Researcher: This site on a methionine aminopeptidase from unclassified Candidatus Omnitrophota is mostly loops, mixing aromatic rings with acidic side chains and exposed backbone. How does a 63-residue minibinder cover the greasy parts without stranding the polar ones?

The target is: MISLKSKREIQLMRQAADVLKLVFQEVHKHIRPGIATDELDQFAEKVIRDAGAEPAFKGYRGFPKTACISVNEEVVHGIPGNRILKEGDIISFDIGARVQGYYADAARTWPVGTVTKDEMLLIKTAKDALDAGLAAYKPGCRIGDLAEAIQKLIESRGFQVVREYVGHGIGRAIHEDPQVPNYGKAGQGARIQPGMVLAIEPMVTQGNCAVEILQDGWTVVTKDRKPASHYEDDIAFSEEGFVILTRDEPDVSV

The starting binder is: MLDKSEKEKVESALKELHKLKFANEDITEKEIIAVMKKHGMNDEEVEKILPMVFFHLFFEGDR

Computed backbone of the complex, before any changes:
């Protein structure tokens, strides 16, 4: 049911995660008004392939591009294309890679130029919520302990949590058991065990958390069209605690 | 691309499917298809749209 990864398997997942770190470094340099989201996708694909890895999302269930690039009201699964980034946009960049049969999956949200103070707080809240979830971790705790902390952080700032889309286990498949909601009650859910690797990914809305799918069949948007932010890391749990595979070091600060 | 009718059917089905997946960890392809048909999709629509439905149910959640 839930796959527990060996030390060797986690090292392969770390290699995949390291590729994503390179993608974020390259893509972030090019985020500016005037760039097309398809150009960012092409940079991401080049970095992945030059590193000897494979894009994880391209062709997955028919998804047509290497990254999911979601702008403003687009929460997740936005399709890179001809859309031109503008001053004041909020861009969420979600990417996956496979190395030797093992996956990594991560996402970042960035401002394009200058955004409002409230929009910057929205951007920071997805990351801060993930860190609040990790700060709740103790050996033997359950997923609900992390999920409740994530939810509380988001709601304490006046934002809402997307319910339909959740985090997941990851390993030889990009999506494995268990589900990792961004909301819940402490003491509920699966027990977190050494060898688990979880993609934890808060999806935060400035307004109401209700979402819908666009006509392209992929892009998820807020129903009220207010902006959203998305942040995702892969977390490997061990007897020594946890490691954030998709960041250079654990960061549990606010 | 989904036409307006297809989009409405997909959204209606996904609303139910997200609830079912949250309540039932082991939702099957057969059950997913049954819900899609319950929400008005014919065999051709199911064949076309099923990959997108799977994507939404499992890409950001359980397999």
């Amino acid at each position: 049911m839930i796959s527990l990864k060996s030390k060797r398997e986690i090292q392969l997942m770390r290699q995949a995660a390291d590729v994503l770190k390179l993608v974020f470094q390259e893509v972030h340099k090019h985020i500016r008004p005037g760039i097309a989201t398809d150009e960012l996708d092409q940079f991401a694909e080049k970095v992945i392939r030059d590193a000897g890895a494979e894009p994880a999302f391209k062709g997955y269930r028919g998804f047509p591009k290497t990254a999911c690039i979601s702008v403003n009201e687009e929460v997740v699964h936005g399709i890179p294309g001809n859309r031109i980034l503008k001053e004041g946009d909020i861009i969420s960049f979600d990417i996956g890679a496979r190395v030797q049969g093992y996956y990594a999956d991560a996402a970042r949200t960035w401002p394009v130029g200058t955004v409002t103070k409230d929009e910057m707080l929205l951007i920071k809240t997805a990351k801060d919520a993930l860190d609040a979830g990790l700060a709740a971790y103790k050996p033997g705790c359950r997923i609900g302990d992390l999920a409740e902390a994530i939810q509380k952080l988001i709601e304490s700032r006046g934002f809402q949590v997307v319910r339909e889309y959740v985090g997941h286990g990851i390993g030889r498949a990009i999506h494995e058991d268990p589900q990792v909601p961004n909301y819940g009650k402490a003491g509920q859910g699966a027990r977190i065990q050494p060898g688990m690797v979880l993609a934890i990914e808060p999806m935060v809305t400035q307004g109401n958390c209700a979402v819908e799918i666009l006509q392209d069949g992929w892009t998820v948007v807020t129903k009220d069209r207010k902006p959203a932010s998305h942040y995702e890391d892969d977390i490997a749990f061990s007897e020594e605690g946890f490691v954030i595979l998709t960041r250079d070091e654990p960061d549990v600060s606010v | 691309m989904l036409d307006k009718s297809e989009k409405e059917k997909v959204e209606s089905a996904l609303k139910e499917l997200h609830k079912l997946k949250f309540a039932n960890e082991d939702i099957t392809e057969k059950e997913i298809i049954a819900v899609m048909k319950k929400h008005g999709m014919n065999d051709e629509e199911v064949e076309k749209i099923l990959p997108m439905v799977f994507f939404h149910l499992f890409f950001e959640g359980d397999r």

Modeller: We can compare each variant with the baseline, the best design so far. All structures are predicted, and the outcomes are computed from their interfaces, not measured.

Researcher: The first trial pairs F55K with R63L. Binder F55, in helix 3, packs against target Y60, R61, F63, H77 and W218, while loop residue R63 grazes target H175 and D177. Is this variant predicted to be a stronger binder than the baseline?

Modeller: No, much weaker, and it cannot be placed reliably. A charged lysine probably suits that largely aromatic pocket poorly, though R63L may contribute.

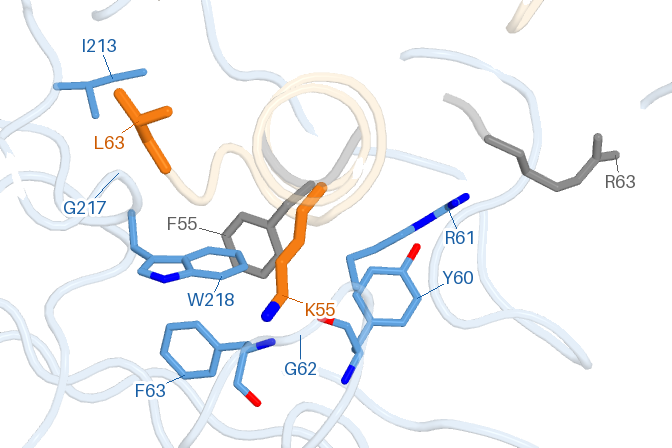
F55K and R63L laid onto the earlier pose, with old side chains gray, new ones orange and target residues, including Y60, F63 and W218, blue. These views use one predicted model apiece and draw its polar contacts as dashes; the text goes by what most predictions agree on, which may be fewer bonds.

Researcher: Binder P51, in helix 3, rests on target R61. Loop residue F59 contacts target F57, Y60, H77 and H175, and its backbone hydrogen-bonds to H175. Does the binder bind better with P51A and F59I?

Modeller: No, far worse in the prediction, with no dependable pose. Losing either proline's rigidity or phenylalanine's flat ring could be responsible.

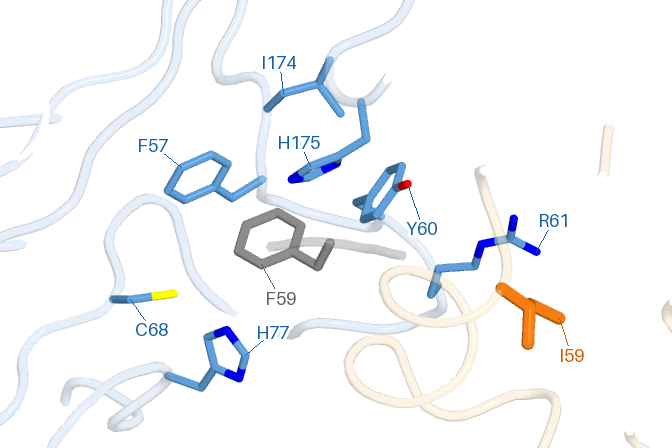
F59I laid onto the earlier pose, near target F57, Y60, H77 and H175.

Researcher: Binder L14, in helix 1, leans on target I213. Can you say whether the binder attaches better after L14M?

Modeller: No, it should attach about as before. Methionine only brushes I213, and binder F59 loses contact with target H77, so neither contact seems to need to be snug. The baseline stays.

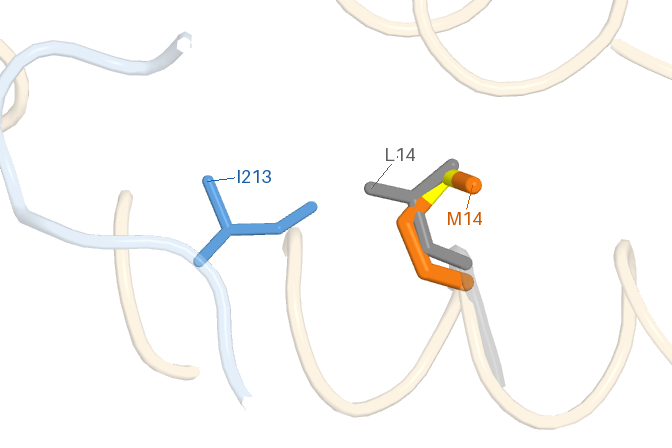
L14M beside target I213.

Researcher: In helix 1, H18 packs against target E164 and Y165 and hydrogen-bonds to the E164 backbone. Binder F22 skims target Q179, P181 and Y183. After H18F and F22K, how well does it bind?

Modeller: The prediction is about as well as before, so neither is kept. F18 retains the packing without the hydrogen bond, and K22 just reaches Y183. The ring at 18 may matter more than that bond.

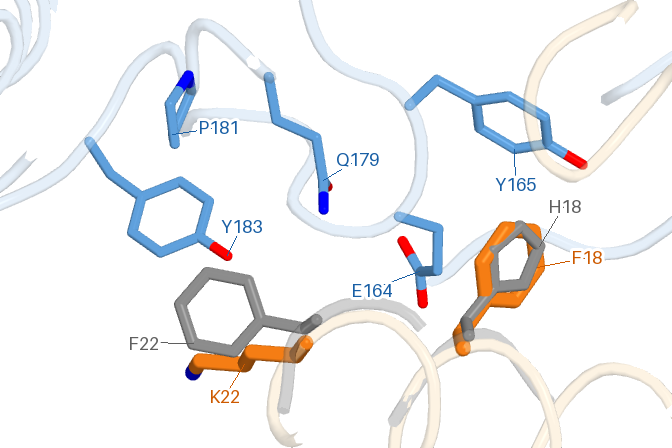
H18F and F22K with target E164, Y165 and Y183.

Researcher: Binder loop residue D3 grazes target Q215, and K21, in helix 1, makes a backbone hydrogen bond to target Q179. Is the variant with D3T and K21Q a stronger binder?

Modeller: Yes, it is predicted to be much stronger, and becomes the baseline. T3 still grazes Q215, while Q21 keeps its bond and adds packing against Q179. Binder F59 trades its packing on target F57, Y60 and H77 for a backbone bond to target R61, and binder E60 bonds to target Y60. The extra packing and bonds may help, but neither mutation can be credited alone.

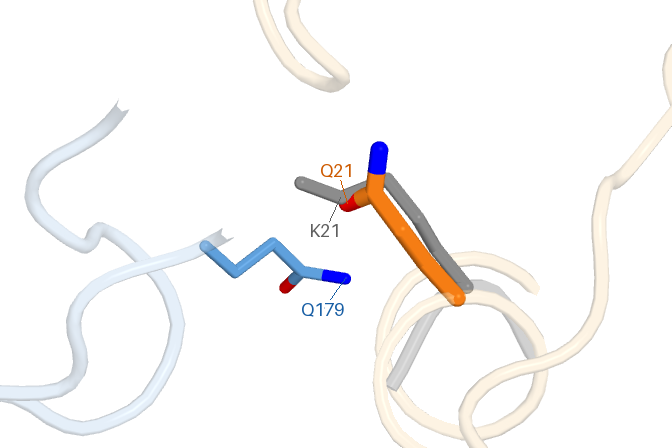
K21Q beside target Q179.

Researcher: F55S alone replaces the binder ring lying among target Y60, R61, F63, H77 and W218. Does the binder bind better with it?

Modeller: No, predicted binding is far worse, and no convincing pose emerges. This isolates position 55: small, polar serine presumably leaves the pocket unfilled.

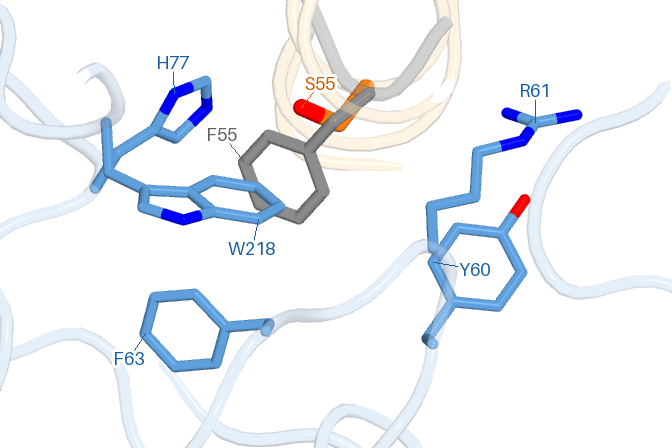
F55S among target Y60, R61, F63, H77 and W218.

Researcher: The binder's terminal M1 lies against target Q215 and D216, and K4, in helix 1, brushes Q215. Does it attach better after M1N and K4L?

Modeller: No, it is expected to attach much less well. L4 packs against Q215, but N1 hardly reaches either partner. The pose shifts, and binder F59 and E60 lose their bonds to target R61 and Y60. Methionine may help hold the terminus down, though K4L could also be disruptive.

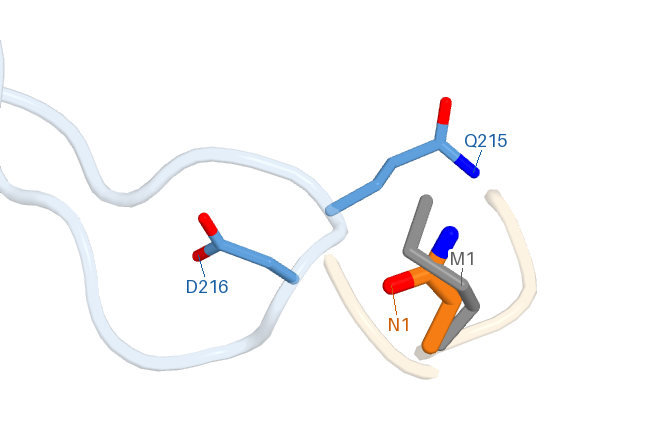
M1N beside target Q215 and D216.

Researcher: Binder F55 occupies its aromatic pocket, and the backbone of binder F59 bonds to target R61. After F55V and F59Y, how well does it bind?

Modeller: Much less well, by the prediction, and its placement is uncertain. Valine is hydrophobic but probably too short, consistent with the serine result. The tyrosine's effect cannot be separated.

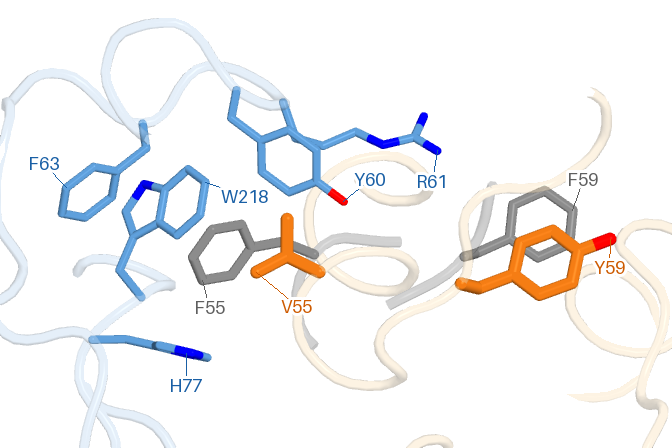
F55V and F59Y with target Y60, R61, F63, H77 and W218.

Researcher: In this baseline, binder F22 packs against target E164, V166 and Q179, and M52, in helix 3, covers target G217 and W218. Do F22H and M52R make a stronger binder?

Modeller: No, a much weaker one, as modelled. H22 retains only E164. R52 keeps both contacts and bonds to the target D216 backbone, but the bonds to target R61 and Y60 disappear. Lysine was tolerated at 22 when that position made little contact, so the cost may be losing its newer packing, or partly burying a charge at 52.

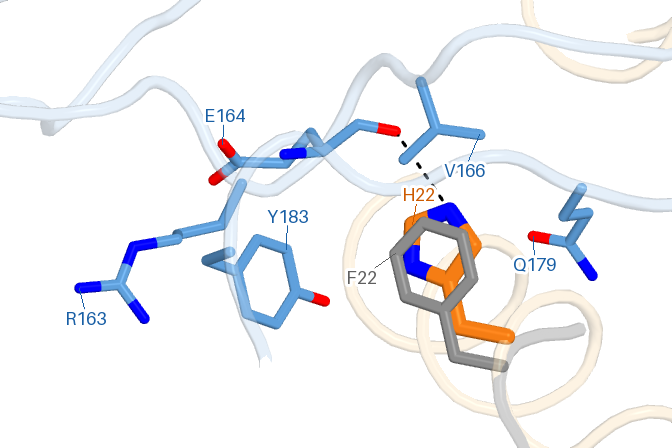
F22H near target E164, V166 and Q179.

Researcher: Binder H18 sits against target E164 and Y165, and M52 against target G217 and W218. Does the binder bind better with H18Y and M52I?

Modeller: No, computed binding is far worse. Y18 packs against E164 and hydrogen-bonds to Y165, but I52 loses W218, the pose moves, and binder L14 leaves target I213. Since phenylalanine was tolerated at 18, the added hydroxyl or the branched isoleucine is a likelier cause than the ring.

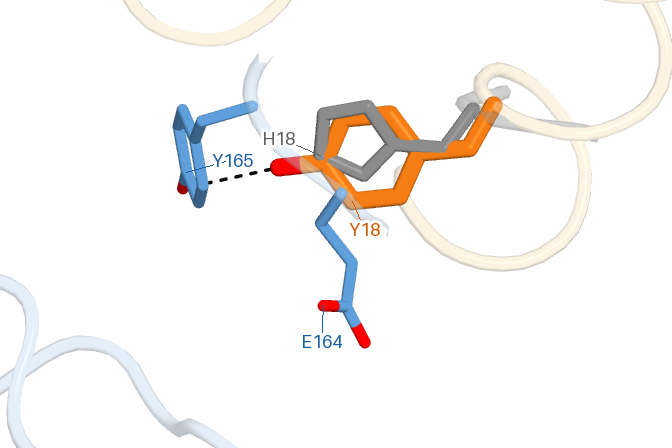
H18Y beside target E164 and Y165.

Researcher: F58, in the loop after the binder's helix 3, rests on target H175. Can you say whether it attaches better after F58I?

Modeller: No, predicted attachment is about as before, so F58 stays. I58 reaches target V166, H168, H175 and Q179, while binder E60 swaps its bond to target Y60 for one to R61 and nears acidic target E176. Gains and losses may cancel.

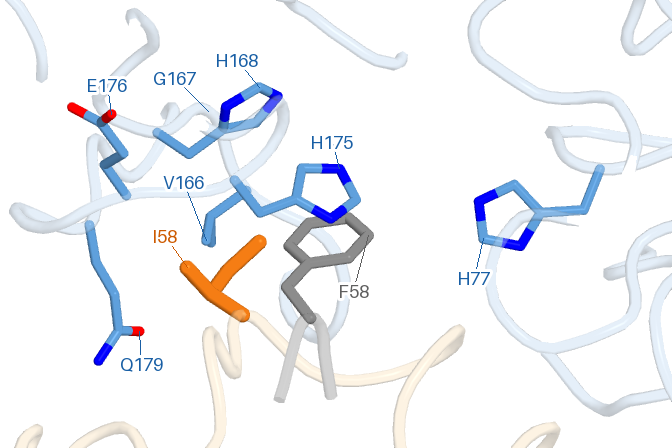
F58I among target V166, H168, H175 and Q179.

Researcher: Binder H18 and F22 together cover target E164, Y165, V166 and Q179. After H18V and F22M, how well does it bind?

Modeller: Far less well, the prediction says. V18 makes no lasting contact, and M22 only skims target R163, Q179 and Y183. The pose shifts, and binder H56 stops packing against Y165. Removing both rings probably leaves this end of helix 1 poorly supported.

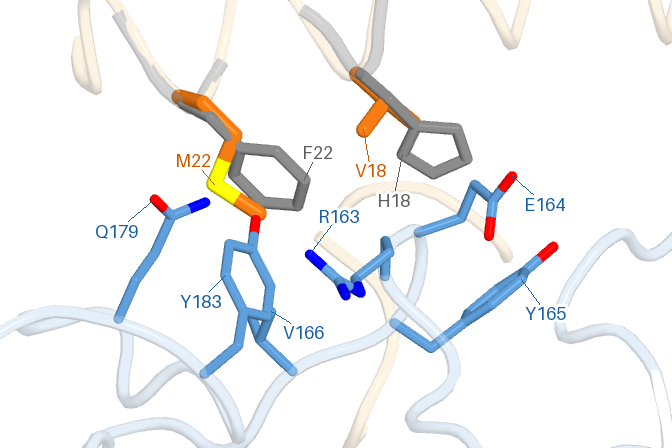
H18V and F22M near target E164, Y165, V166 and Q179.

Researcher: F58G removes the binder side chain resting on target H175. Is this variant a stronger binder than the baseline?

Modeller: Yes, it is predicted to be stronger, and is carried forward. G58 only brushes target Y60 and H175, but binder F22 gains packing against target P181 and Y183, and binder E60 against Y60. Glycine's flexibility, which isoleucine lacks, may let other residues settle.

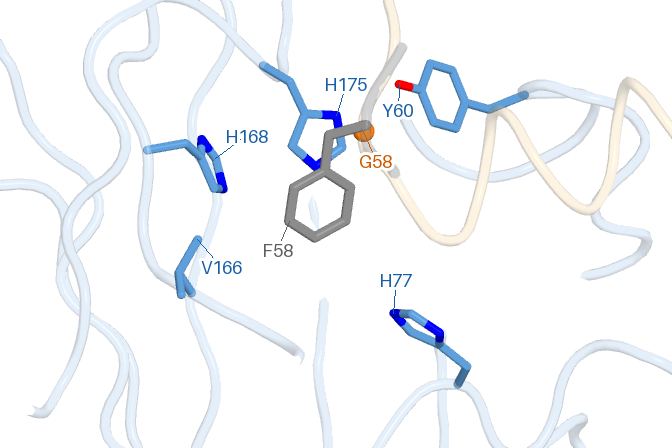
F58G near target Y60, H77 and H175.

Researcher: E11, in helix 1, packs against like-charged target E212 and hydrogen-bonds to the target I213 backbone. Binder loop residue E25 lies near acidic target D177. Does the binder bind better with E11K and E25L?

Modeller: No, worse in the prediction. K11 forms a salt bridge with E212, but loses the backbone bond and approaches target K223. L25 has no steady partner, and binder K7 loses its own bridge to E212. Reversing the charge may simply exchange one repulsion for another while sacrificing a hydrogen bond.

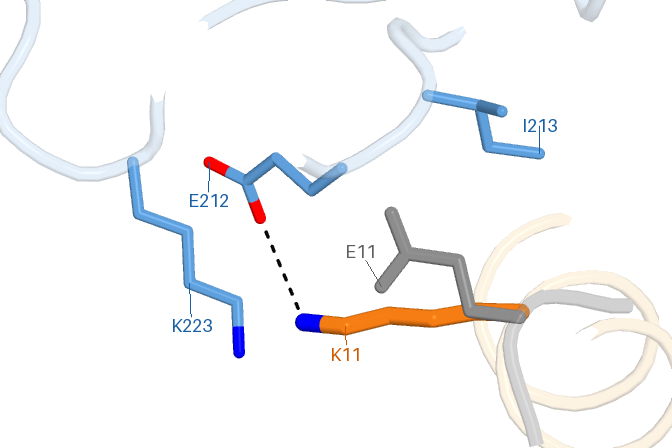
E11K with target E212, I213 and K223.

Researcher: E11R replaces that same glutamate, and F59M changes the binder residue whose backbone bonds to target R61. Does it attach better after both?

Modeller: No, it is expected to attach far less well. M59 keeps its bond, but R11 merely grazes target E212 and has no bond to target I213, which binder V10 also leaves. A long cation may fit poorly here, although F59M could share the blame.

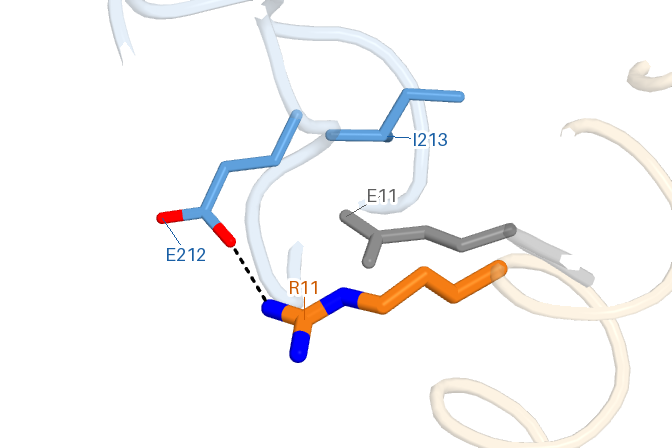
E11R beside target E212 and I213.

Researcher: V10, in helix 1, touches target I213, and binder E11 bonds to that residue's backbone beside target E212. After V10L and E11N, how well does it bind?

Modeller: Better than before, as predicted, so both are kept. L10 spans target I213 and G217, and N11 packs against E212 and I213 while preserving the backbone bond. Binder H56 also gains I213, though binder K7 loses its salt bridge. A neutral amide plausibly relieves repulsion while leucine fills more space, but their shares are unknown.

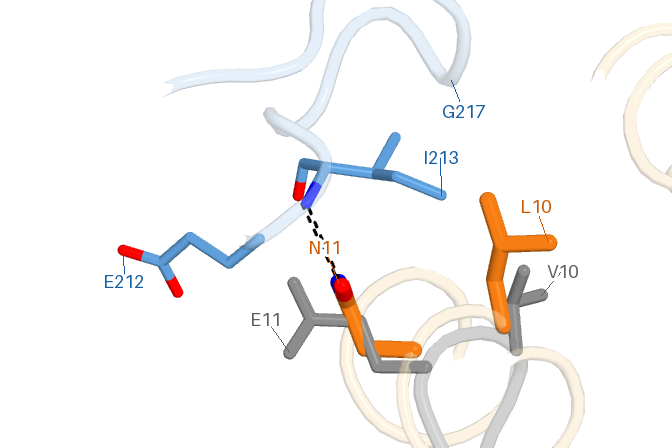
V10L and E11N with target E212, I213 and G217.

Researcher: Which design ranks highest overall?

Modeller: The one carrying D3T, V10L, E11N, K21Q and F58G, predicted to bind far better than the start, with a confidently modelled interface: MLTKSEKEKLNSALKELHKLQFANEDITEKEIIAVMKKHGMNDEEVEKILPMVFFHLGFEGDR

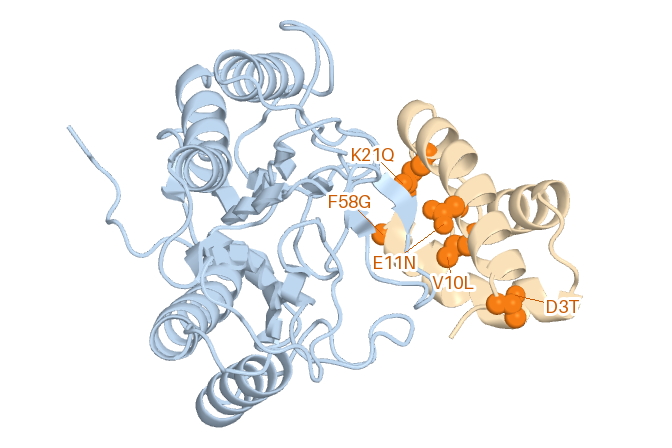
The whole final complex, with the target pale blue, the binder pale orange and side chains that differ from the start as orange spheres.

Researcher: What does this target want from a binder?

Modeller: Most clearly, the predictions favor phenylalanine at binder position 55, in the pocket lined by target Y60, F63 and W218. Beside it, binder M52 covers W218, and H56, never varied, hydrogen-bonds to target H77 and Y165. In the following binder loop they favor glycine at 58, with F59 and E60 bonding to target R61 and Y60.

Elsewhere the evidence comes mostly from paired mutations. It favors leucine at 10 and a neutral amide at 11 against target I213, histidine or phenylalanine at 18, glutamine at 21 against target Q179, and keeping binder M1 and F22.

The predictions argue against small or charged residues at 55 and, less certainly, against long cations at 11, arginine or isoleucine at 52, and removing both rings at 18 and 22. Despite the site's acidic residues, they favor close packing and backbone hydrogen bonds over added positive charge.